Tuning a three-helix minibinder against a MarR family regulator

The starting design was a 75-residue minibinder that set all three of its helices against a MarR family winged helix-turn-helix transcriptional regulator from Methanobacteriaceae. The structures and binding outcomes described here were all produced by computation, and none was measured.

Target sequence: MLHKNNRKYLNDSLNKYDLNLIQLMCLLTIHNKENITQQDLTDHLFLTKSGITHAIRNLEQNNYLKRTQSKKDGRQYTLSLTPKGEKIIPKLIEINQKWENTMEINKLDERFIEELKDLADKSINLNL

Starting binder: SMFRFALKGKIQRMYEKVAGGEVKSEAELRQIYEDIKQQIYDDAGVMSEEEVESDLRLLKEAFDIILAMWLAQNQ

Folding the sequences together gives this model.
Amino acid sequence: MLHKNNRKYLNDSLNKYDLNLIQLMCLLTIHNKENITQQDLTDHLFLTKSGITHAIRNLEQNNYLKRTQSKKDGRQYTLSLTPKGEKIIPKLIEINQKWENTMEINKLDERFIEELKDLADKSINLNL
Amino acid sequence: SMFRFALKGKIQRMYEKVAGGEVKSEAELRQIYEDIKQQIYDDAGVMSEEEVESDLRLLKEAFDIILAMWLAQNQ
């Protein structure tokens, strides 16, 4: 019950800024790793290139971030936050830190480890 | 934390490299583990200490399983 209300608050908070989860993670990562490339961001978040490209375009259109051509690789862009983007970072950190494990998330973590054990055991047995 | 899903993806990639025979030494596997661990610390400024510790525990549990698999295949 209590964590259910906390999730609604967090979802409502994201909607207030017209942001989704991917966009939130992009902004926080750029905040932590200033001048990160779009490829580095894709690798760090372990998401599809198209998903990151779409998120970055939307964030740039809304003036949360800007792209600068990379000096190392003229075909790549580095990403940085605008003053508007920096202003919302404290609230995005709060939202991220209040996103709590629920019974469903805890079950997903346990299942992830159980499935990994099962796959590892099958791999060992097949190589006997 | 919302970065937990990326962590699980990185762990699955580590598993896949071992299962596919791409990891040629225990030292290489440990380096992959240390690189993922560093990425958790890189995010620590936007995570609580509890979330960082939880991520490190999940990574360690997964790594122990994957290392055991690698050792069985290569020793």
């Amino acid at each position: 019950m209590l964590h259910k209300n906390n999730r609604k608050y967090l979802n409502d908070s994201l909607n207030k800024y017209d942001l989704n989860l991917i966009q939130l993670m992009c902004l926080l990562t750029i905040h932590n790793k200033e001048n990160i490339t779009q490829q580095d961001l894709t690798d760090h978040l372990f998401l599809t290139k198209s998903g990151i490209t779409h998120a970055i375009r939307n964030l740039e259109q809304n003036n949360y971030l800007k792209r600068t051509q990379s000096k190392k690789d003229g075909r790549q862009y580095t990403l940085s936050l605008t003053p508007k983007g920096e202003k919302i970072i404290p609230k995005l950190i709060e939202i991220n830190q209040k996103w709590e494990n629920t019974m469903e998330i805890n079950k997903l973590d346990e299942r992830f480890i159980e499935e990994l054990k099962d796959l590892a055991d099958k791999s060992i047995n097949l190589n006997l | 934390s919302m970065f937990r899903f990326a962590l699980k993806g990185k762990i699955q990639r580590m598993y896949e490299k071992v299962a596919g025979g791409e990891v040629k030494s225990e030292a290489e596997l440990r380096q992959i583990y240390e690189d993922i661990k560093q990425q958790i610390y890189d995010d620590a400024g936007v995570m609580s200490e509890e979330e960082v510790e939880s991520d490190l525990r999940l990574l360690k549990e997964a790594f122990d399983i994957i290392l055991a698999m690698w050792l069985a295949q290569n020793q």

The binder's first helix placed M2 and F3 against a hydrophobic patch around target M25, while its R4 and K8 formed salt bridges with target D109. From the second helix, binder D43 hydrogen bonded to target H44, and binder V46 rested on target L28 and I93. The third helix ran along the target from I113 to I124. Each step mutated the working design, meaning the best binder so far, and was compared with it.

The first step, L71K+Q73L, left predicted affinity about the same. Binder position 73 traded a hydrogen bond to target S123 for contact with target I124 and N127, perhaps an even exchange, while position 71 stayed clear of the target. The starting sequence remained the working design.

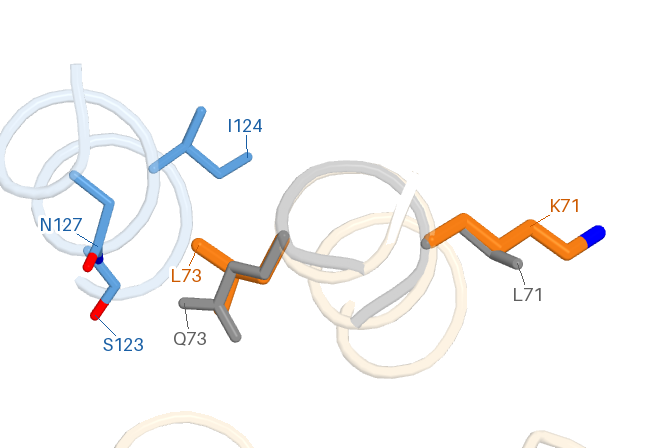
Q73L and L71K with target S123, I124 and N127, showing old side chains in gray, new ones in orange and target residues in blue. These views use one predicted model apiece and draw its polar contacts as dashes; only those that persist from model to model count as bonds in the text.

K8Y+Q73L raised predicted affinity and became the working design. The binder lost its K8 salt bridge, but the tyrosine lay against target L108 and F112 and hydrogen bonded to both the side chain and backbone of target D109. Since Q73L had just been part of a neutral pair, the likelier contributor was the tyrosine, whose ring suits a largely hydrophobic surface.

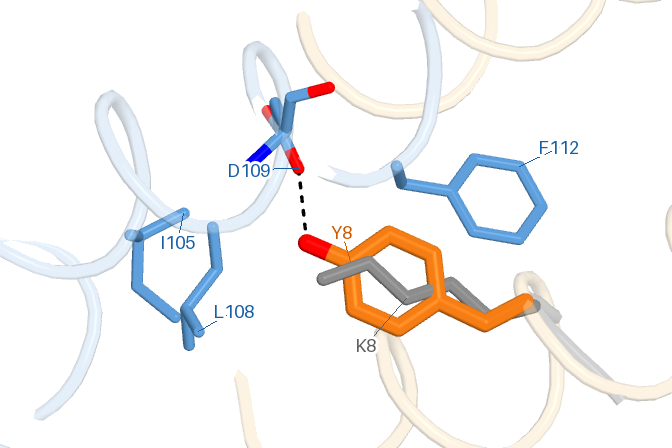
K8Y with target I105, L108, D109 and F112.

Predicted affinity was higher again with Q39D+L73F, and both were carried forward. The binder's new phenylalanine reached target S123 as well as N127. Its D39 touched target H44 as the glutamine had, and its K10 regained close contact with that histidine. Either site could have supplied the gain.

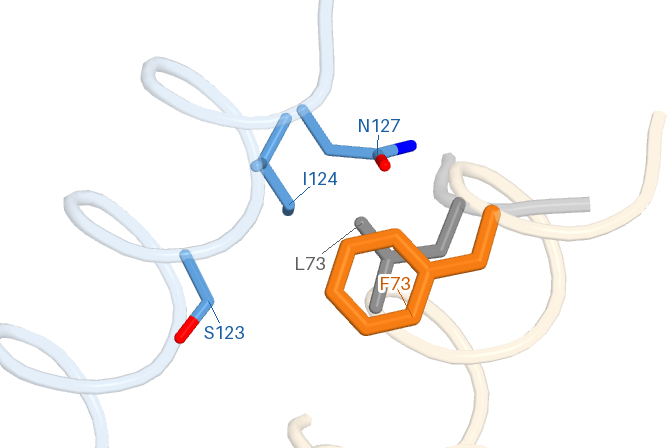
L73F with target S123, I124 and N127.

R4N+Y8I made no real difference to predicted affinity and was not kept. Binder N4 held target D109 by a hydrogen bond in place of a salt bridge, and of the tyrosine's partners I8 retained only target F112. New contacts elsewhere may have compensated, but the tyrosine's hydrogen bonds appeared dispensable in this setting.

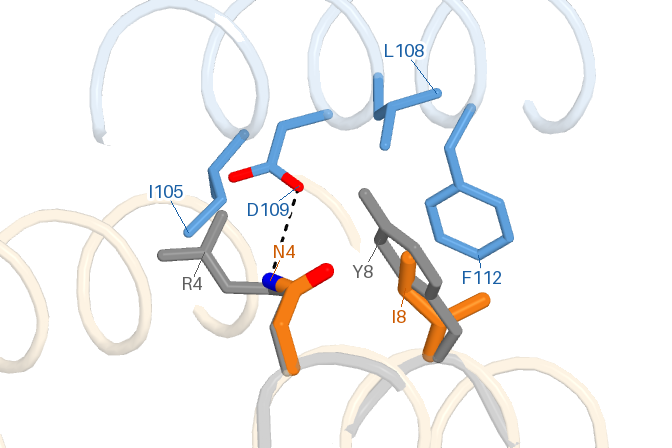
Y8I and R4N with target I105, L108, D109 and F112.

With Q12L+G45P+D55Q+A68P, predicted affinity was higher, and the whole set entered the working design. Binder L12 settled against target F112, which the glutamine had only grazed, and binder P45 met target N32. Neither Q55 nor P68 held on to the target. Extra hydrophobic cover on F112 and a stiffer backbone at the binder's position 45 were plausible benefits, though neither was tested alone.

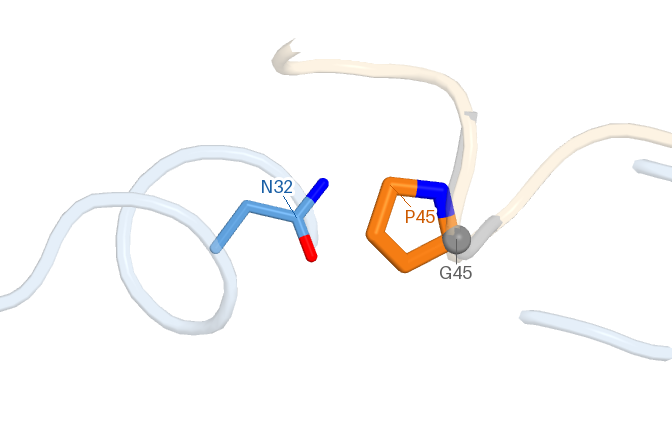
G45P with target N32.

F3Q+D43P sent predicted affinity far lower and was discarded. Binder F3 had nestled among target M25, L28 and L45, and the polar glutamine engaged none of them. Proline at binder position 43 gave up the hydrogen bond to target H44 and may also have strained the helix. With both sites disrupted, the blame could not be divided.

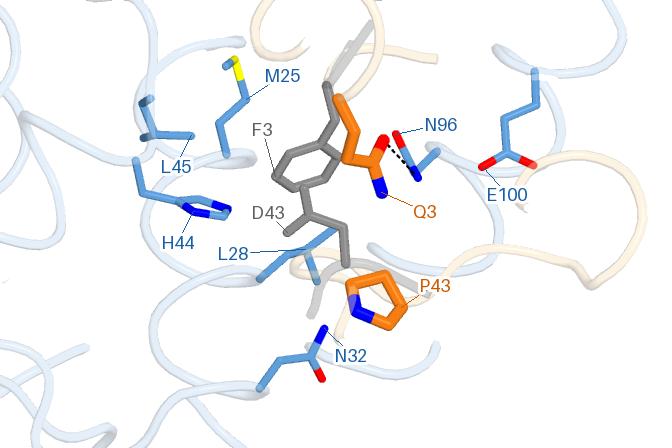
F3Q and D43P with target M25, L28, N32, H44, L45, N96 and E100.

Predicted affinity held level after F5Q+G20R+L71K+F73L, so the working design stood. The binder lost its position 5 contact with target M103, and L73 kept only target N127. Its positions 20 and 71 were off the interface. Neither phenylalanine looked essential, which cautioned against crediting F73 alone for the earlier gain.

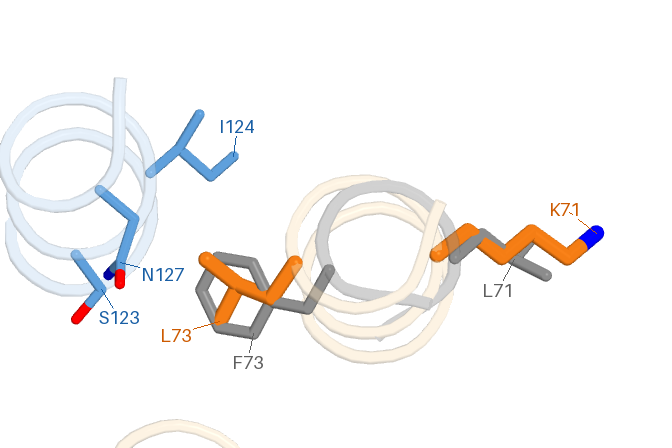
F73L and L71K with target S123, I124 and N127.

V46E+L58M was dropped, with a much lower predicted affinity. Binder M58 kept the leucine's partners, target D109 and I113. Binder E46 still lay against target L28 and I93 and even added a hydrogen bond to target N32. The probable cost was burying a charge between hydrophobic side chains, and binder F3 also lost touch with target M25.

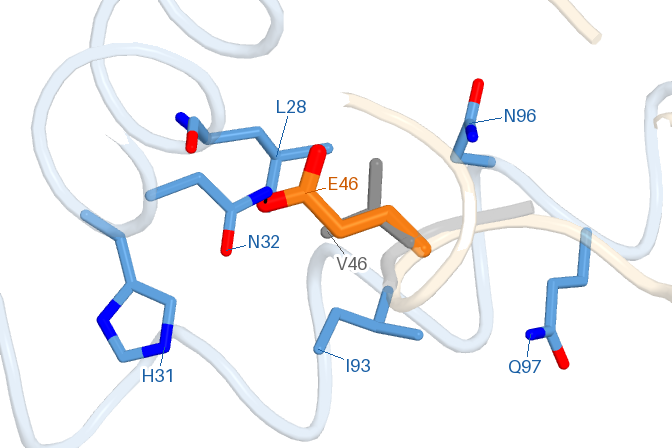
V46E with target L28, H31, N32, I93, N96 and Q97.

F5Q+A72K gave about the same predicted affinity and was set aside. The binder again let go of target M103 without apparent cost. Its K72 touched target I124 as the alanine had, presumably because a lysine can offer its carbon chain while leaving its charge in water.

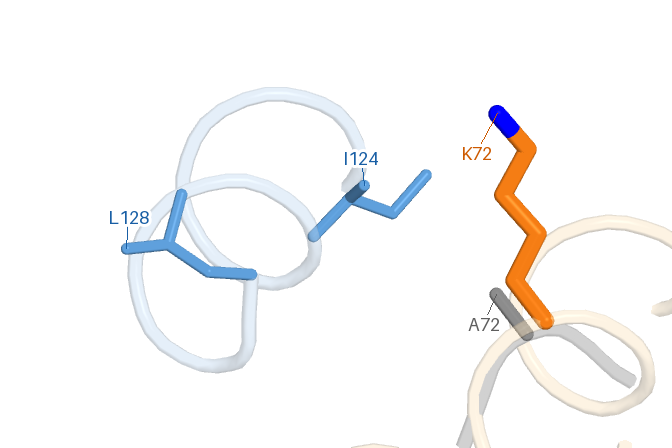
A72K with target I124 and L128.

Predicted affinity was also essentially unchanged by M2V+D42I, which was not adopted. The shorter binder V2 kept target L21 and M25 but lost W99, which binder F5 picked up. Binder I42 exchanged a salt bridge with target K33 for contact with target H44. Both losses may have been offset by their replacements.

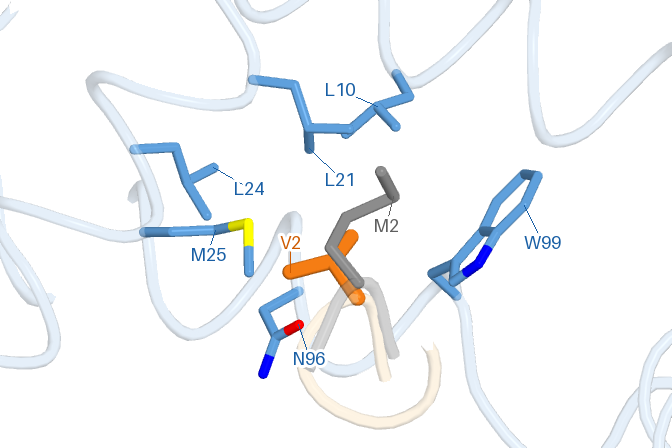
M2V with target L10, L21, L24, M25, N96 and W99.

M2Q+Y15I lowered predicted affinity and was rejected. Binder Q2 kept the methionine's neighbours, though it brought a polar group into a hydrophobic patch. Binder I15 still touched target L116 and L119 but could not make the tyrosine's hydrogen bonds to target S123 and the L119 backbone. Either change could have accounted for the decline.

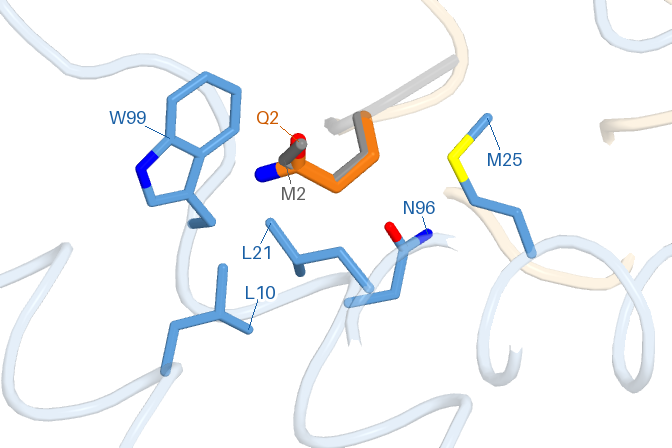
M2Q with target L10, L21, M25, N96 and W99.

For D39E+D43V, predicted affinity was lower, and the working design stayed as it was. Binder V43 touched target T29 and H44, but its side chain could not hydrogen bond to the histidine. Binder E39 gained a backbone hydrogen bond with H44, which did not seem to replace what the aspartate at 43 had provided.

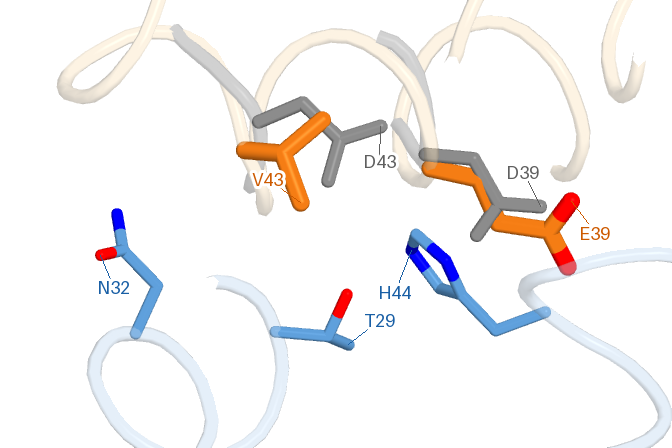
D43V and D39E with target T29, N32 and H44.

E50Q+E51S+F73L+Q75N brought no appreciable shift in predicted affinity and was left behind. Binder E51 had sat near the like-charged target E100, and serine turned that encounter into a hydrogen bond, but binder S48 lost its backbone bond to the same glutamate. L73 again covered less of the target than phenylalanine, while binder positions 50 and 75 made no lasting contact.

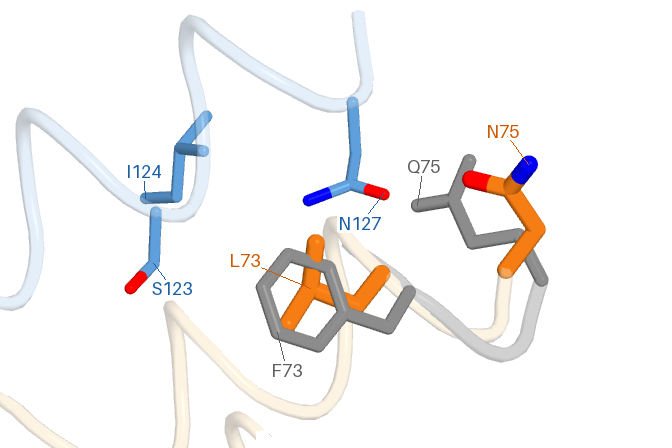
F73L and Q75N with target S123, I124 and N127.

Predicted affinity fell steeply with Y8F+D43A, and neither was retained. Binder F8 stayed against target L108 and F112 but lacked the hydrogen bonds to target D109. Binder A43 lost target H44 altogether. Because Y8I had shed the same D109 bonds in a neutral step, the missing aspartate was the stronger suspect.

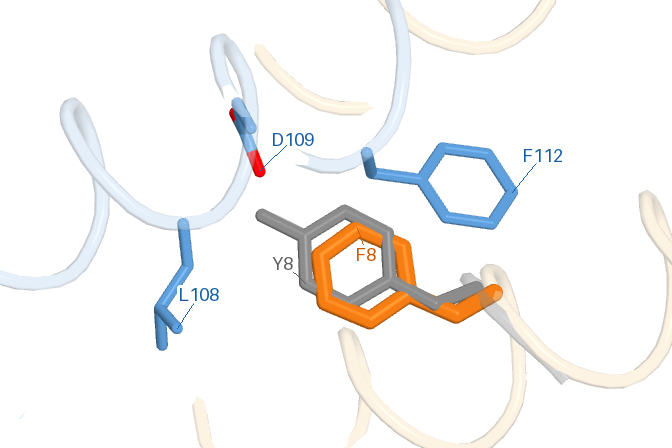
Y8F with target L108, D109 and F112.

A6P+K10N+Y15W+M69Q came out lower in predicted affinity and was not kept. Binder N10 only brushed target H44 and F46, where the lysine had lain against both and bonded to the H44 backbone. Binder W15 spread onto target A120 and S123 but lost the tyrosine's hydrogen bonds, so greater bulk was apparently no remedy. Binder P6 and Q69 kept their partners, although a helical proline and a polar group beside target I124 may have had costs too.

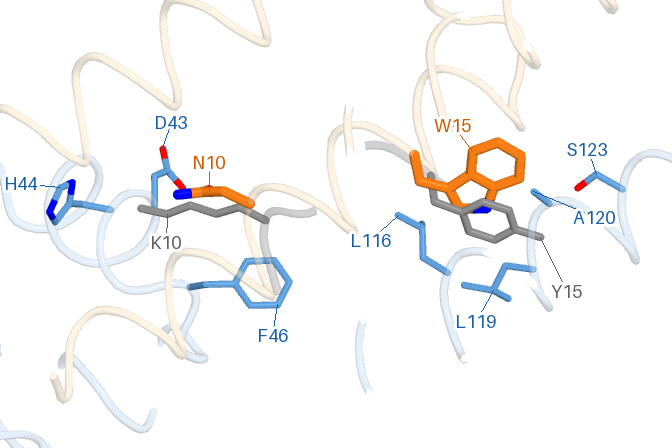
Y15W and K10N with target D43, H44, F46, L116, L119, A120 and S123.

A6M+I11Y+Y15D+I66Q produced a far lower predicted affinity and was discarded. The larger binder M6 and Y11 reached further, adding target M25 and L47, and target L116, respectively. However, binder D15 and Q66 both fell out of contact. Replacing hydrophobic neighbours of target L116 with a charged and a polar residue probably outweighed the added reach.

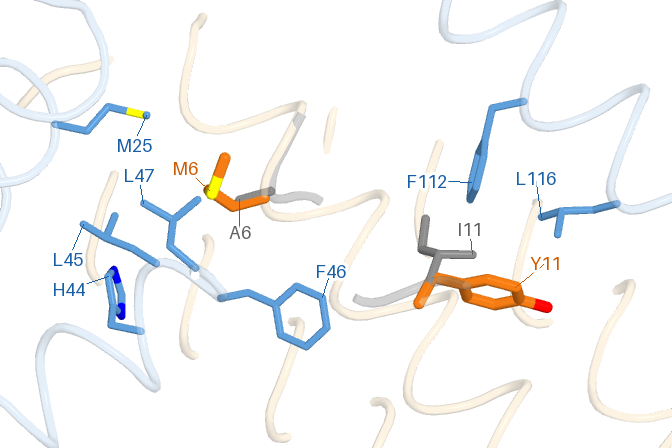
A6M and I11Y with target M25, H44, L45, F46, L47, F112 and L116.

Y15L+S48D+I65L+F73Y reduced predicted affinity, leaving the working design in place. Binder L15 lacked the tyrosine's hydrogen bonds, and binder D48 put a negative charge beside target E100, where serine had bonded. Binder L65 lost target I113, while Y73 gained a bond to the target's S123 backbone but lost I124. Several small penalties may have added up.

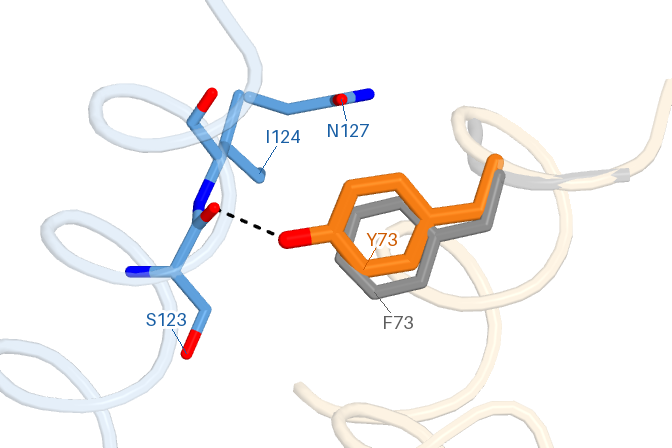
F73Y with target S123, I124 and N127.

Predicted affinity was far lower for K10M+D39E+S48Y+E61F, which was rejected. Binder M10 let go of target H44 and F46, and binder F61 only skimmed target I113. Binder E39 gained bonds to target K33 and H44, while Y48 lay against target Q97 and E100 without the serine's side-chain bond. Losing the lysine was a plausible cause, but the contacts could not single it out.

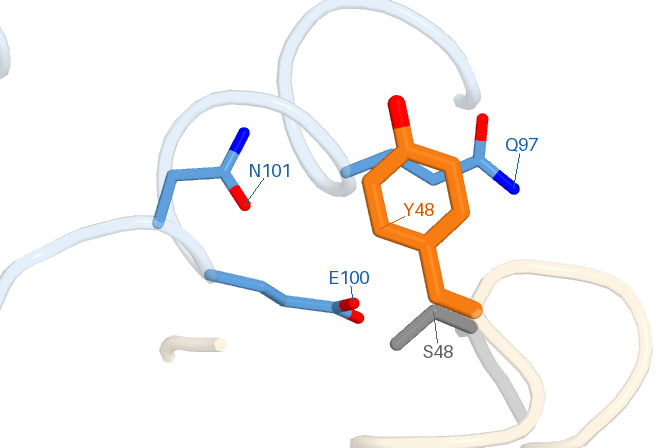
S48Y with target Q97, E100 and N101.

The best design overall came from the fifth step and had a far higher predicted affinity than the start, with a confidently modelled interface. It carried K8Y+Q12L+Q39D+G45P+D55Q+A68P+Q73F.

Final binder: SMFRFALYGKILRMYEKVAGGEVKSEAELRQIYEDIKQDIYDDAPVMSEEEVESQLRLLKEAFDIILPMWLAFNQ

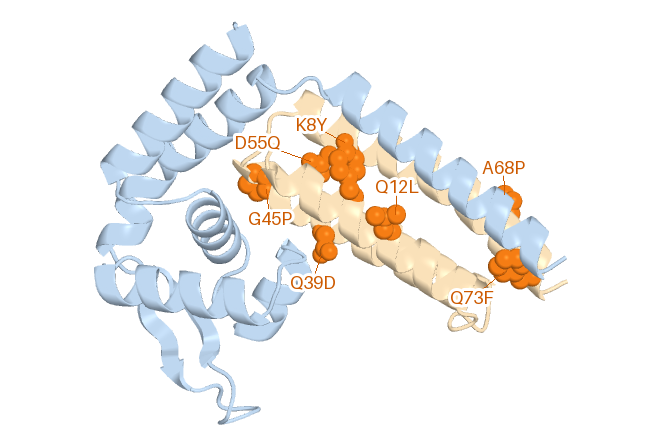
The whole final complex, with the target in pale blue, the binder in pale orange and side chains that differ from the start as orange spheres.

For this target, the predictions favor hydrophobic coverage held in place by well-positioned hydrogen bonds, though every inference rests on mutations made in groups. The most consistent preferences were for binder D43, bonding to target H44, and binder Y15, whose ring covered target L116 and L119 while it bonded to S123. Every step that replaced either had lower predicted affinity, as did both that removed binder K10 from beside target H44 and F46.

The predictions also favor hydrophobic side chains at binder position 3, against target M25, L28 and L45, at 46, against target L28 and I93, at 8 and 12, around target F112, and at 66, beside target L116. Binder position 48 seemed best as a serine bonding to target E100, whereas positions 5, 71, 72 and 73 tolerated change. The modelled outcomes argue against putting polar or charged groups into the hydrophobic sites, adding an acid next to target E100, or giving up the bonds to target H44 and S123 made by binder D43 and Y15.